# Reading a mixed helix-and-strand site on a DUF211 protein, one side chain at a time

The target is a DUF211 domain-containing protein from a Thorarchaeota archaeon, and the chemical problem is that its binding site asks for several things at once. One helical face carries the acids E71 and E74 beside the polar Q75, with greasy I72 and M31 and the positively charged R34 close by. A second patch, built from strands and loops, offers L18, K19, P20, T52 and V79. A binder has to bury the greasy parts without stranding the charged ones.

Target sequence: MGNESLPHGIRRIVLDVLKPHSPRLTDLALMLTRDERVNGLNISLKEVDQNTESITIYIEGDDLSYDSIKEILEQAGAVIHSIDQVVAGRRFVEEVKIQPENS

The binder is an antibody Fv. H: marks its heavy chain and L: its light chain, each numbered straight through from its first residue. Residues without a prefix belong to the target.

Starting binder: VH: EVQLQQSGTVLARPGASVKMSCKASGYTSTKSMSHWVKQRPGQGLEWIGTISPWIDYISYNQKFKGKAKLTAVTSASTAYMEVSSLTNEDSAVYYCTRNVSGPTNYMAYWGQGTSVTVSS VL: DVLMTQTPLSLPVSLGDQASISCRSSQSVLFDGIDLFLEWYLQKPGQSPKLLIYKASNRASGVPDRFSGSGSGTDFTLKISRVEAEDLGVYYCFQNLGSPTFGGGTKLEIK

Predicted complex (target, then binder):
């Protein structure tokens, strides 16, 4: 990315991922940062089963490549279960939540 | 044409170590993953471990932690495995593999195997 | 750890027969959307193994369409619609999630 490039393309991807117990979350985070388009990421552990862990990966960057992120995850033995959110373009468009006031 | 050339047959004594090599040619991806697989005479296949040097990833079958050590030299397109503290149970053919180009970890390319015999 | 059980251990056939090989995982954790981590390999006599099927049902490059893979959860099947002499050898399933593991093998041979 040049200094004159405006942020564009896919800016955030949120992934639901299933992984074996190894690699550790800290190791997986470092592996994902090998993609130069990744500006930052957050991994949250959701569930731990006998052989696997379900995790949510929040990735932000500039013109993110889903295929590159997928390649890193799959080589680490992880699988993308779903794409839960995509944000693209120059401006972040935040989700508007509508909640019932009385339950 | 992708070829994986493994190092030659090894005759070893109990308690020694052996380091074997697996050199790739015709393989164009820099995002390689190498697997290692054991096959004892007349037996099935057993996965030992995986190395993806471009992301600093190594994973071992729990059975082989401490027994096998995986390394690689990416500039030479060569993966290595060292098997230590050899016993008769380590006598086997050892295969190396490589993925296809792309985001997957299947063992698309296989070397010819390195035969290791541990004699008492 | 995961155990992959293949049946039958030996499958004698005549050329032209249909063959069916089963692979079952000992761990029944449902990996809905990820149970495609199953691969099939063929090792012909005196040769290195070769990939036949990845992600349970996808044929590798150069694999004839008489080979098909199916299944989900813990139960997977490899079918050969018309066995040819070049198909003889030992077939292995391989599960690539959790603790990657080969099945014990199924020998396809001429009766």
């Amino acid at each position: 990315m040049g200094n004159e490039s405006l942020p564009h393309g896919i800016r955030r991807i949120v992934l639901d991922v299933l992984k074996p117990h190894s690699p550790r979350l800290t190791d997986l985070a470092l592996m994902l940062t090998r993609d130069e388009r990744v500006n930052g990421l957050n991994i949250s552990l959701k569930e731990v089963d006998q052989n696997t862990e379900s995790i949510t990966i929040y990735i932000e960057g500039d013109d993110l490549s889903y295929d590159s992120i997928k390649e890193i995850l799959e080589q680490a033995g992880a699988v993308i279960h779903s794409i839960d959110q995509v944000v693209a373009g120059r401006r972040f468009v935040e989700e508007v939540k509508i909640q019932p006031e009385n339950s | 044409e992708v070829q994986l050339q493994q190092s030659g047959t090894v005759l070893a004594r109990p308690g020694a170590s052996v380091k074997m090599s697996c050199k790739a040619s015709g393989y164009t991806s820099t995002k390689s993953m190498s697997h290692w697989v054991k096959q004892r005479p007349g037996q099935g296949l057993e996965w030992i471990g995986t190395i993806s040097p471009w992301i600093d990833y190594i994973s071992y079958n729990q059975k082989f932690k401490g027994k096998a050590k995986l390394t690689a030299v990416t500039s030479a397109s060569t993966a290595y495995m060292e098997v230590s503290s050899l016993t008769n149970e380590d006598s086997a053919v050892y295969y190396c593999t490589r993925n296809v180009s792309g985001p997957t970890n299947y063992m698309a390319y296989w070397g010819q195997g390195t035969s290791v015999t541990v004699s008492s | 750890d995961v155990l992959m059980t293949q049946t039958p251990l030996s499958l004698p056939v005549s050329l032209g027969d249909q063959a069916s090989i089963s692979c079952r995982s000992s761990q029944s954790v449902l990996f809905d959307g990820i149970d495609l981590f199953l691969e099939w390999y063929l090792q012909k006599p005196g040769q290195s193994p070769k990939l036949l099927i990845y992600k349970a049902s996808n044929r590798a490059s150069g694999v004839p369409d008489r080979f098909s893979g199916s299944g989900s959860g813990t139960d997977f099947t490899l079918k050969i619609s018309r066995v040819e002499a070049e198909d003889l050898g030992v077939y292995y399933c391989f599960q690539n999630l959790g603790s990657p593991t080969f099945g014990g093998g199924t020998k396809l041979e001429i009766k």

In the starting model, the heavy chain covered the helical face. H:W54 and H:Y57 lay across it, H:D56 paired with R34, and H:K31 paired with E71. The light chain covered the second patch, with L:F31 on L18 and T52, and L:I34 and L:F37 on V79.

Every structure here is a computed model, and every outcome was predicted from such models; nothing was measured at the bench. Whether any of these antibodies really binds is unknown.

## Y to F at position H:57

The first candidate changed Y to F at position H:57, in the second heavy-chain loop (CDR-H2). Predicted binding was stronger, and F57 was carried forward.

The tyrosine had rested on P23, M31, Q75 and A76, and the phenylalanine rested on the same four residues. The only thing removed was a hydroxyl group that had no listed hydrogen bond to the target. A plausible reading is that this mostly greasy pocket did not need the polar group, though the unchanged contacts can't prove it.

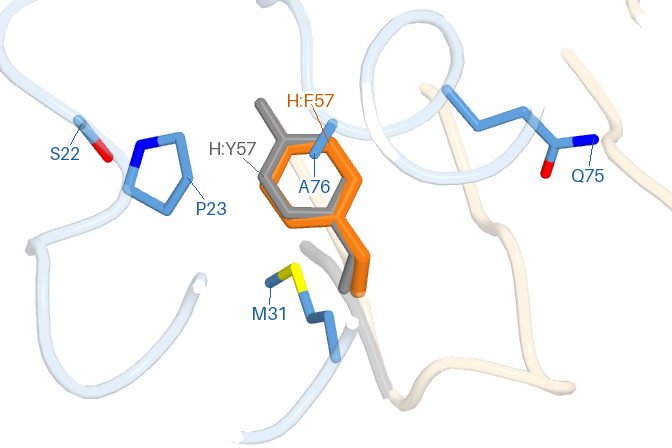
Close-up of Y to F at position H:57, with the old side chain in gray, the new one in orange and target residues S22, P23, M31, Q75 and A76 in blue. Here and below, any dashes link polar atoms that lie close in one sampled model; some don't hold up in repeat predictions, and the text doesn't count them.

## N to Q at position H:99

The next candidate changed N to Q at position H:99, in CDR-H3. Predicted binding was far weaker, so the running best stayed as it was.

N99 had been only a marginal neighbor of E71 and Q75. With glutamine there, the model no longer placed the binder reliably on the site. The two side chains share the same chemistry and differ in length, so the extra length may have been hard to fit. The slight original contact doesn't explain so large a drop.

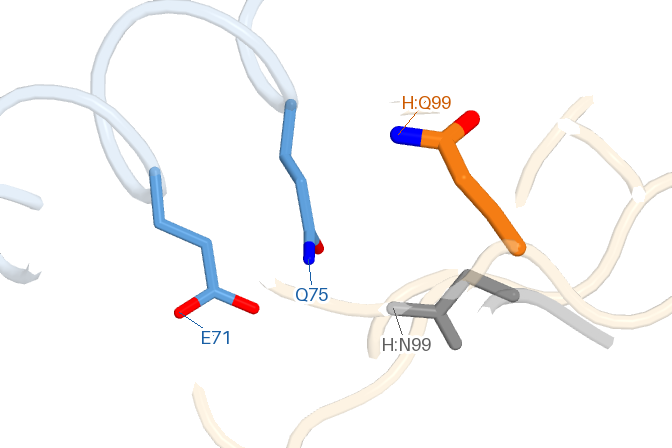
Close-up of N to Q at position H:99, the variant laid onto the earlier design's pose, with target residues E71 and Q75.

## F to Y at position L:31

This candidate changed F to Y at position L:31, in CDR-L1. Predicted binding was weaker, and F31 was kept.

In the running best, the phenylalanine sat against L18 and V79, both purely greasy. The tyrosine version gave no dependable placement, so there are no new contacts to compare. Tyrosine keeps the ring but adds a hydroxyl, and the likely cost is putting a polar group against a greasy surface.

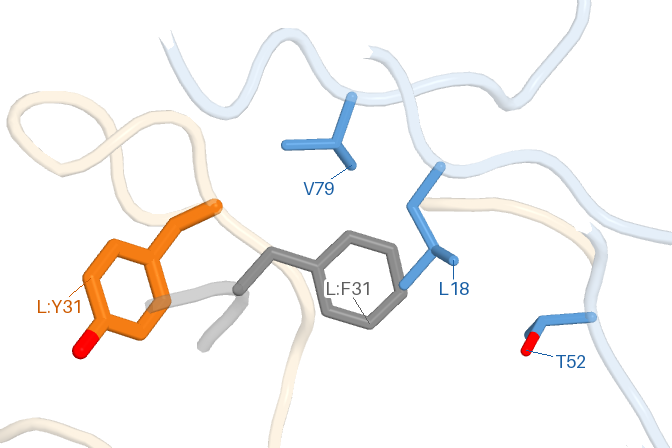
Close-up of F to Y at position L:31, with target residues L18, T52 and V79.

## L to F at position L:97

Here L became F at position L:97, in CDR-L3. Predicted binding was stronger, and F97 joined the running best.

The leucine had made only slight contact with G77. The phenylalanine settled against K19, P20 and T52, a part of the second patch that leucine had not used. Two contacts elsewhere disappeared: H:I55 against R34, and a salt bridge between L:D35 and K70. The larger, flat aromatic ring probably covered enough new surface to outweigh them.

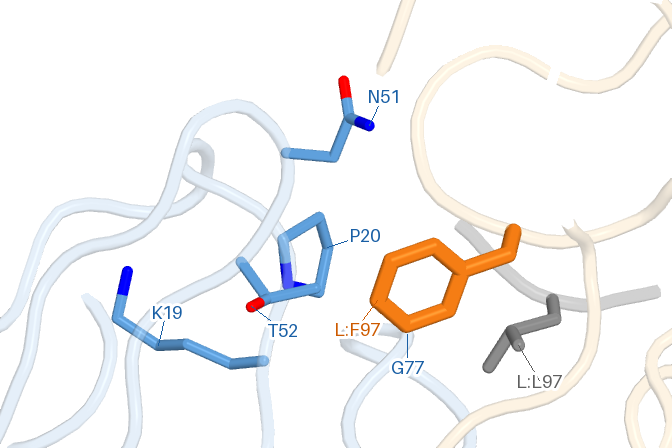
Close-up of L to F at position L:97, with target residues K19, P20, N51, T52 and G77.

## M to Q at position H:33

The next candidate changed M to Q at position H:33, in CDR-H1. Predicted binding was stronger, and Q33 was carried forward.

Methionine had simply rested against Q75. Glutamine kept that contact, and its side chain added a hydrogen bond to the backbone of Q75. In the same model, neighboring H:K31 lost both its packing and its salt bridge with E71. The inference is that a polar partner suits this polar spot better than a greasy one, even with that charge pair gone.

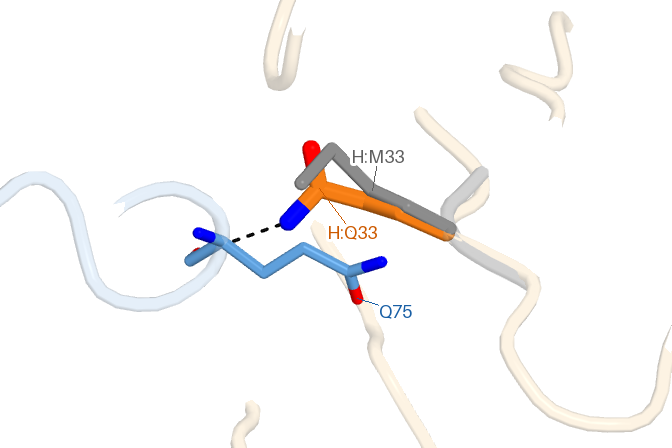
Close-up of M to Q at position H:33, with target residue Q75.

## T to S at position H:104

This candidate changed T to S at position H:104, in CDR-H3. Predicted binding was about the same, so the running best kept its threonine.

T104 had only grazed E74, and S104 only grazed Q75. H:K31 came back into contact with E71, without its salt bridge. Both side chains are small and carry a hydroxyl, which fits the lack of any clear difference.

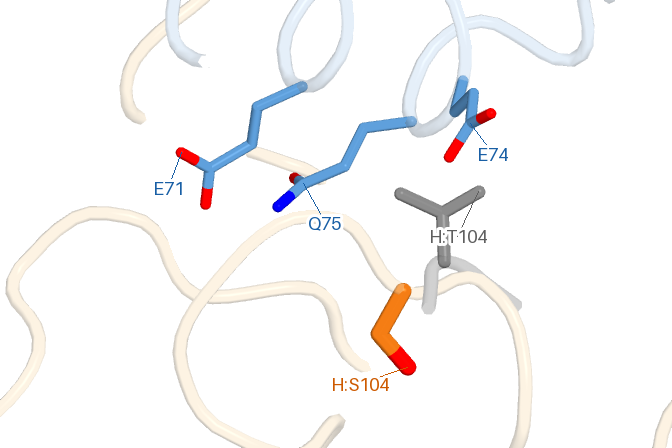
Close-up of T to S at position H:104, with target residues E71, E74 and Q75.

## D to E at position H:56

Here D became E at position H:56, in CDR-H2. Predicted binding was essentially level with the running best, which kept D56.

Aspartate had formed a salt bridge with R34. Glutamate formed it too, and its longer chain also rested against the arginine. The negative charge opposite R34 seems to be the feature that counts, since the added packing brought no visible gain.

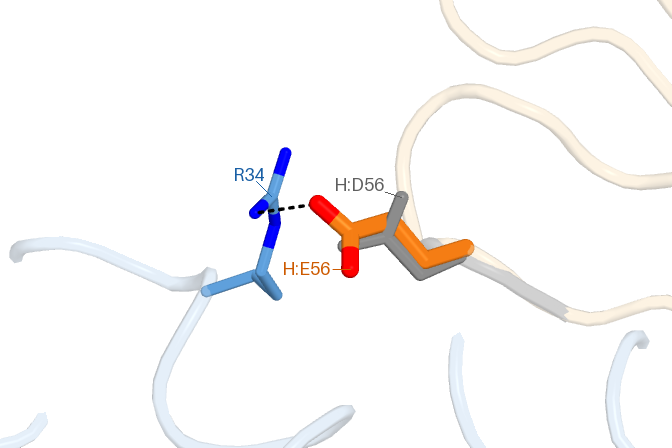
Close-up of D to E at position H:56, with target residue R34.

## G to R at position L:98

The change in this candidate was G to R at position L:98, in CDR-L3, right beside F97. Predicted binding was far weaker, and the glycine stayed.

G98 had only skimmed P20. With arginine, the predicted placement on the site could no longer be trusted. Glycine has no side chain and arginine has one of the longest, so sheer bulk in a tight spot is the probable problem.

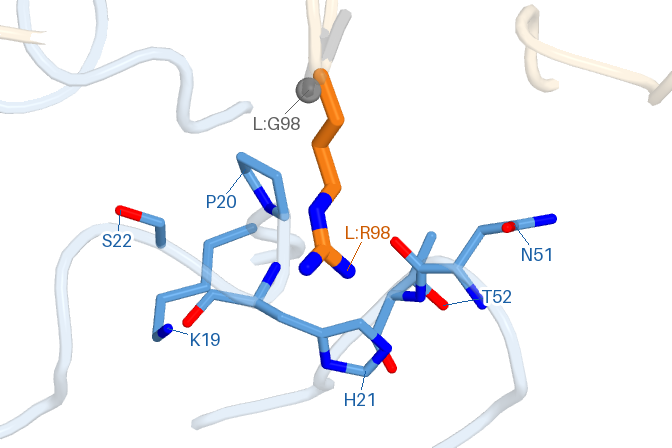
Close-up of G to R at position L:98, the variant laid onto the earlier design's pose, with target residues K19, P20, H21, S22, N51 and T52.

## F to K at position L:97

This candidate returned to position L:97 and changed F to K. Predicted binding was far weaker, and F97 remained in the running best.

The phenylalanine had been resting on K19, P20 and T52. Once it was lysine, the model gave no reliable arrangement at the site. The new side chain would bring a positive charge to a place already occupied by the target's own K19, and that repulsion probably contributed.

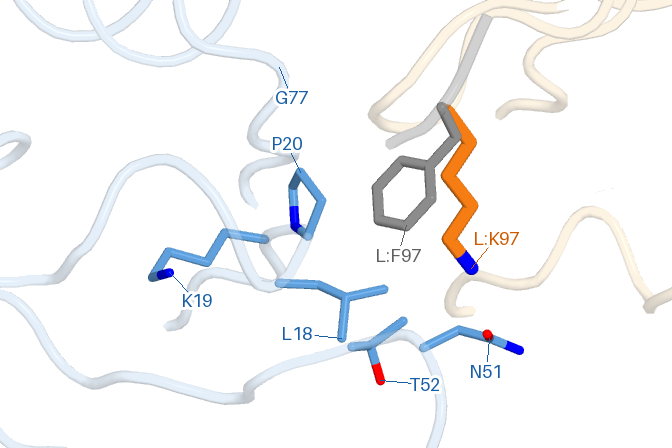
Close-up of F to K at position L:97, the variant laid onto the earlier design's pose, with target residues L18, K19, P20, N51, T52 and G77.

## G to N at position L:33

Here G became N at position L:33, in CDR-L1. Predicted binding was about the same, and the running best was unchanged.

The glycine had no lasting contact with the target, and the asparagine reached only the edge of H81. A residue that touches so little has little to change, which fits the flat result.

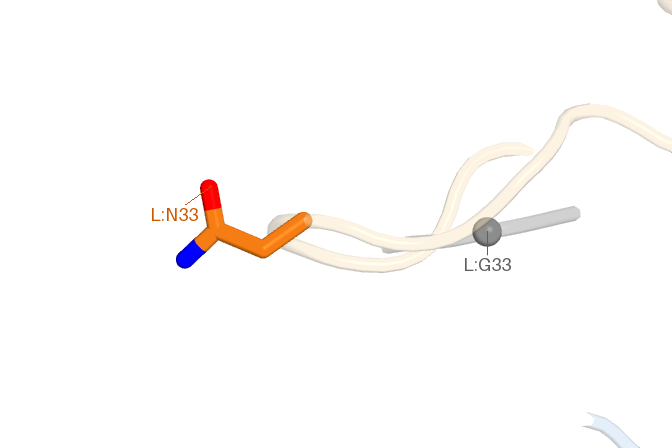
Close-up of G to N at position L:33, the old binder laid onto the new pose, with no target residue close enough to be drawn.

## Q to S at position L:27

The next candidate changed Q to S at position L:27, also in CDR-L1. Predicted binding did not move noticeably, so Q27 stayed.

Glutamine had formed a hydrogen bond with N51, and the shorter serine formed one as well. H:K31 also regained contact with E71, again with no apparent benefit. The kept hydrogen bond is the simplest explanation for the tie.

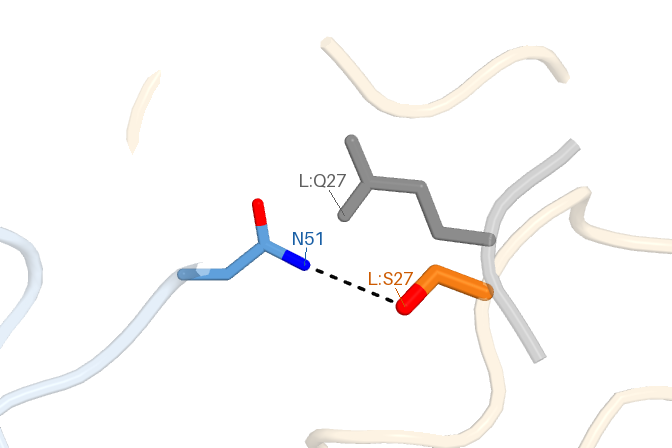
Close-up of Q to S at position L:27, with target residue N51.

## F to D at position L:37

This candidate changed F to D at position L:37, in CDR-L1. Predicted binding was far weaker, and the phenylalanine was kept.

F37 had been packed against V79. The aspartate version had no trustworthy pose. Swapping a large greasy ring for a small negative charge leaves V79 without a greasy partner, which is a likely reason for the drop.

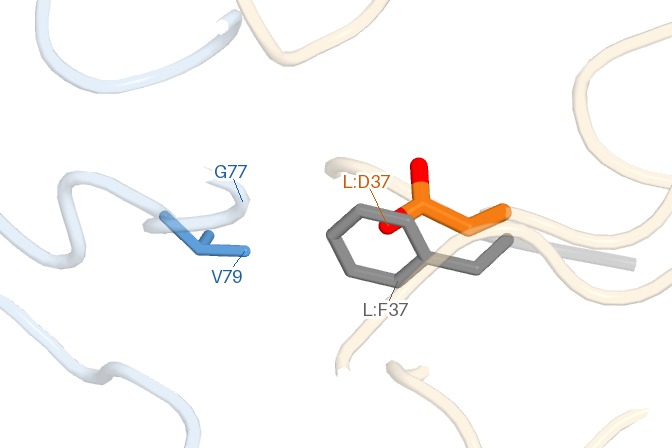
Close-up of F to D at position L:37, the variant laid onto the earlier design's pose, with target residues G77 and V79.

## W to Y at H:54, S to R at H:101, T to S at H:104

Three changes came together here: W to Y at position H:54 in CDR-H2, and S to R at position H:101 and T to S at position H:104, both in CDR-H3. Predicted binding was weaker, and none of them was carried forward.

W54 had rested on E71, I72 and Q75, with a side-chain hydrogen bond to Q75 and a backbone one to R34. Y54 kept the packing but lost both hydrogen bonds. H:S52 also lost its hydrogen bond to Q75, and H:F57 let go of Q75 and A76. H:I55 picked up those two residues, and L:D35 moved against V79. Position 101 touched nothing before or after, and S104 made no lasting contact.

T to S at position H:104 had made no clear difference alone, so suspicion falls on the other two. The lost hydrogen bonds point toward W54, but nothing here separates it from R101.

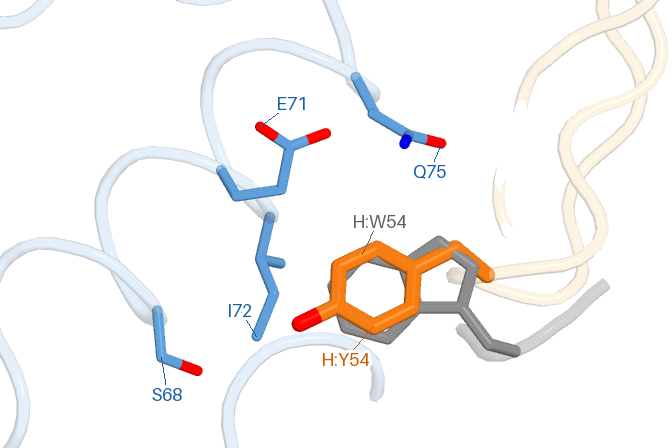
Close-up of W to Y at position H:54, with target residues S68, E71, I72 and Q75.

## F to Y at H:57, P to L at H:103, T to S at H:104

This candidate also combined three changes: F back to Y at position H:57, P to L at position H:103 and T to S at position H:104. Predicted binding was stronger, and all three entered the running best.

Y57 rested on P23, M31, Q75 and A76, just as F57 had. Position 103 had no steady contact with either residue. The visible difference was at position 104, where threonine had only grazed E74, while serine now formed a hydrogen bond with E71 and packed against E74.

That new bond may have helped, but serine alone had earlier brought no gain. The credit belongs to the trio, and the contacts don't show how it should be shared.

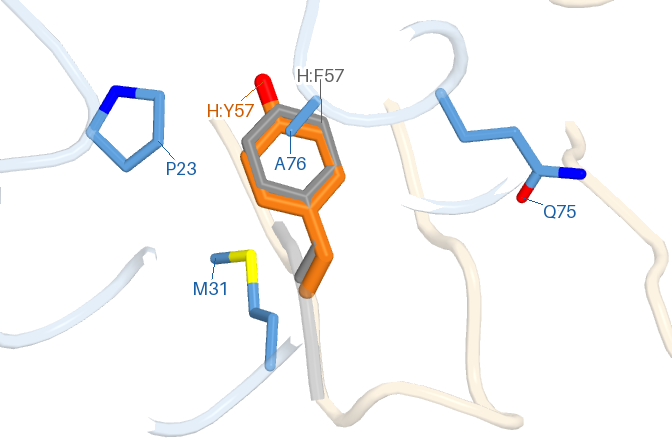
Close-up of F to Y at position H:57, with target residues P23, M31, Q75 and A76.

## D to E at H:56, Y to Q at H:57, F to I at L:97

The three changes in this candidate were D to E at position H:56, Y to Q at position H:57 and F to I at position L:97. Predicted binding was far weaker, and the running best stood.

D56 had packed against and paired with R34, Y57 had covered P23, M31, Q75 and A76, and F97 had covered K19, P20 and T52. None of the replacements had a dependable pose. D to E had been neutral alone, so the likelier trouble is the loss of two aromatic rings, one on each patch. Which of the two mattered more can't be told.

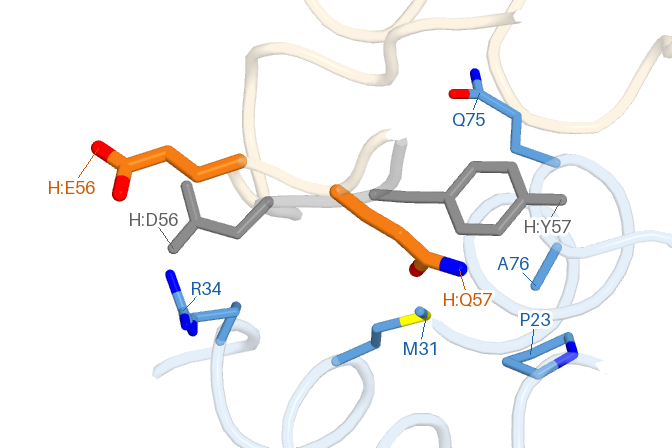
Close-up of Y to Q at position H:57 and D to E at position H:56, the variant laid onto the earlier design's pose, with target residues P23, M31, R34, Q75 and A76.

## The overall best

The best design overall was the one that took in Y57, L103 and S104 together, on top of Q33 and L:F97. Its predicted binding was far stronger than the starting antibody's, and its modelled interface was confident. Position H:57 ended as the tyrosine it began with.

Final binder: VH: EVQLQQSGTVLARPGASVKMSCKASGYTSTKSQSHWVKQRPGQGLEWIGTISPWIDYISYNQKFKGKAKLTAVTSASTAYMEVSSLTNEDSAVYYCTRNVSGLSNYMAYWGQGTSVTVSS VL: DVLMTQTPLSLPVSLGDQASISCRSSQSVLFDGIDLFLEWYLQKPGQSPKLLIYKASNRASGVPDRFSGSGSGTDFTLKISRVEAEDLGVYYCFQNFGSPTFGGGTKLEIK

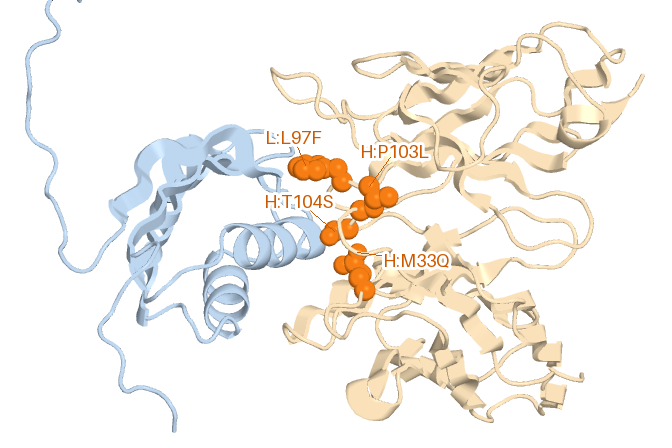
The whole final complex, with the target in pale blue, the binder in pale orange and the side chains that differ from the start as orange spheres.

## What this target wants from a binder

On the helical face, the predictions favor a polar side chain at H:33, where glutamine bonded to the backbone of Q75, and an acid at H:56 to pair with R34. Position H:57 favors an aromatic ring over P23, M31, Q75 and A76. Phenylalanine ranked above tyrosine in the direct swap, yet tyrosine returned within a stronger trio, so the choice between them stays open. Tryptophan at H:54 looks worth keeping for its packing on E71, I72 and Q75, though its one replacement was tested alongside other changes. Serine at H:104 can reach E71 and E74, but it showed a benefit only in company.

On the second patch, the predictions favor phenylalanine at three light-chain positions: 31 against L18 and its neighbors, 37 against V79, and 97 across K19, P20 and T52. At 97, leucine was weaker and lysine far weaker, while isoleucine appeared only in a failing trio.

What to avoid is charge where the contact is greasy, as at L:37, extra positive charge near K19, and added bulk at L:98. Even the small lengthening at H:99 was predicted to be costly. L:27 and L:33 tolerated the changes tried, so they look like freer places to vary.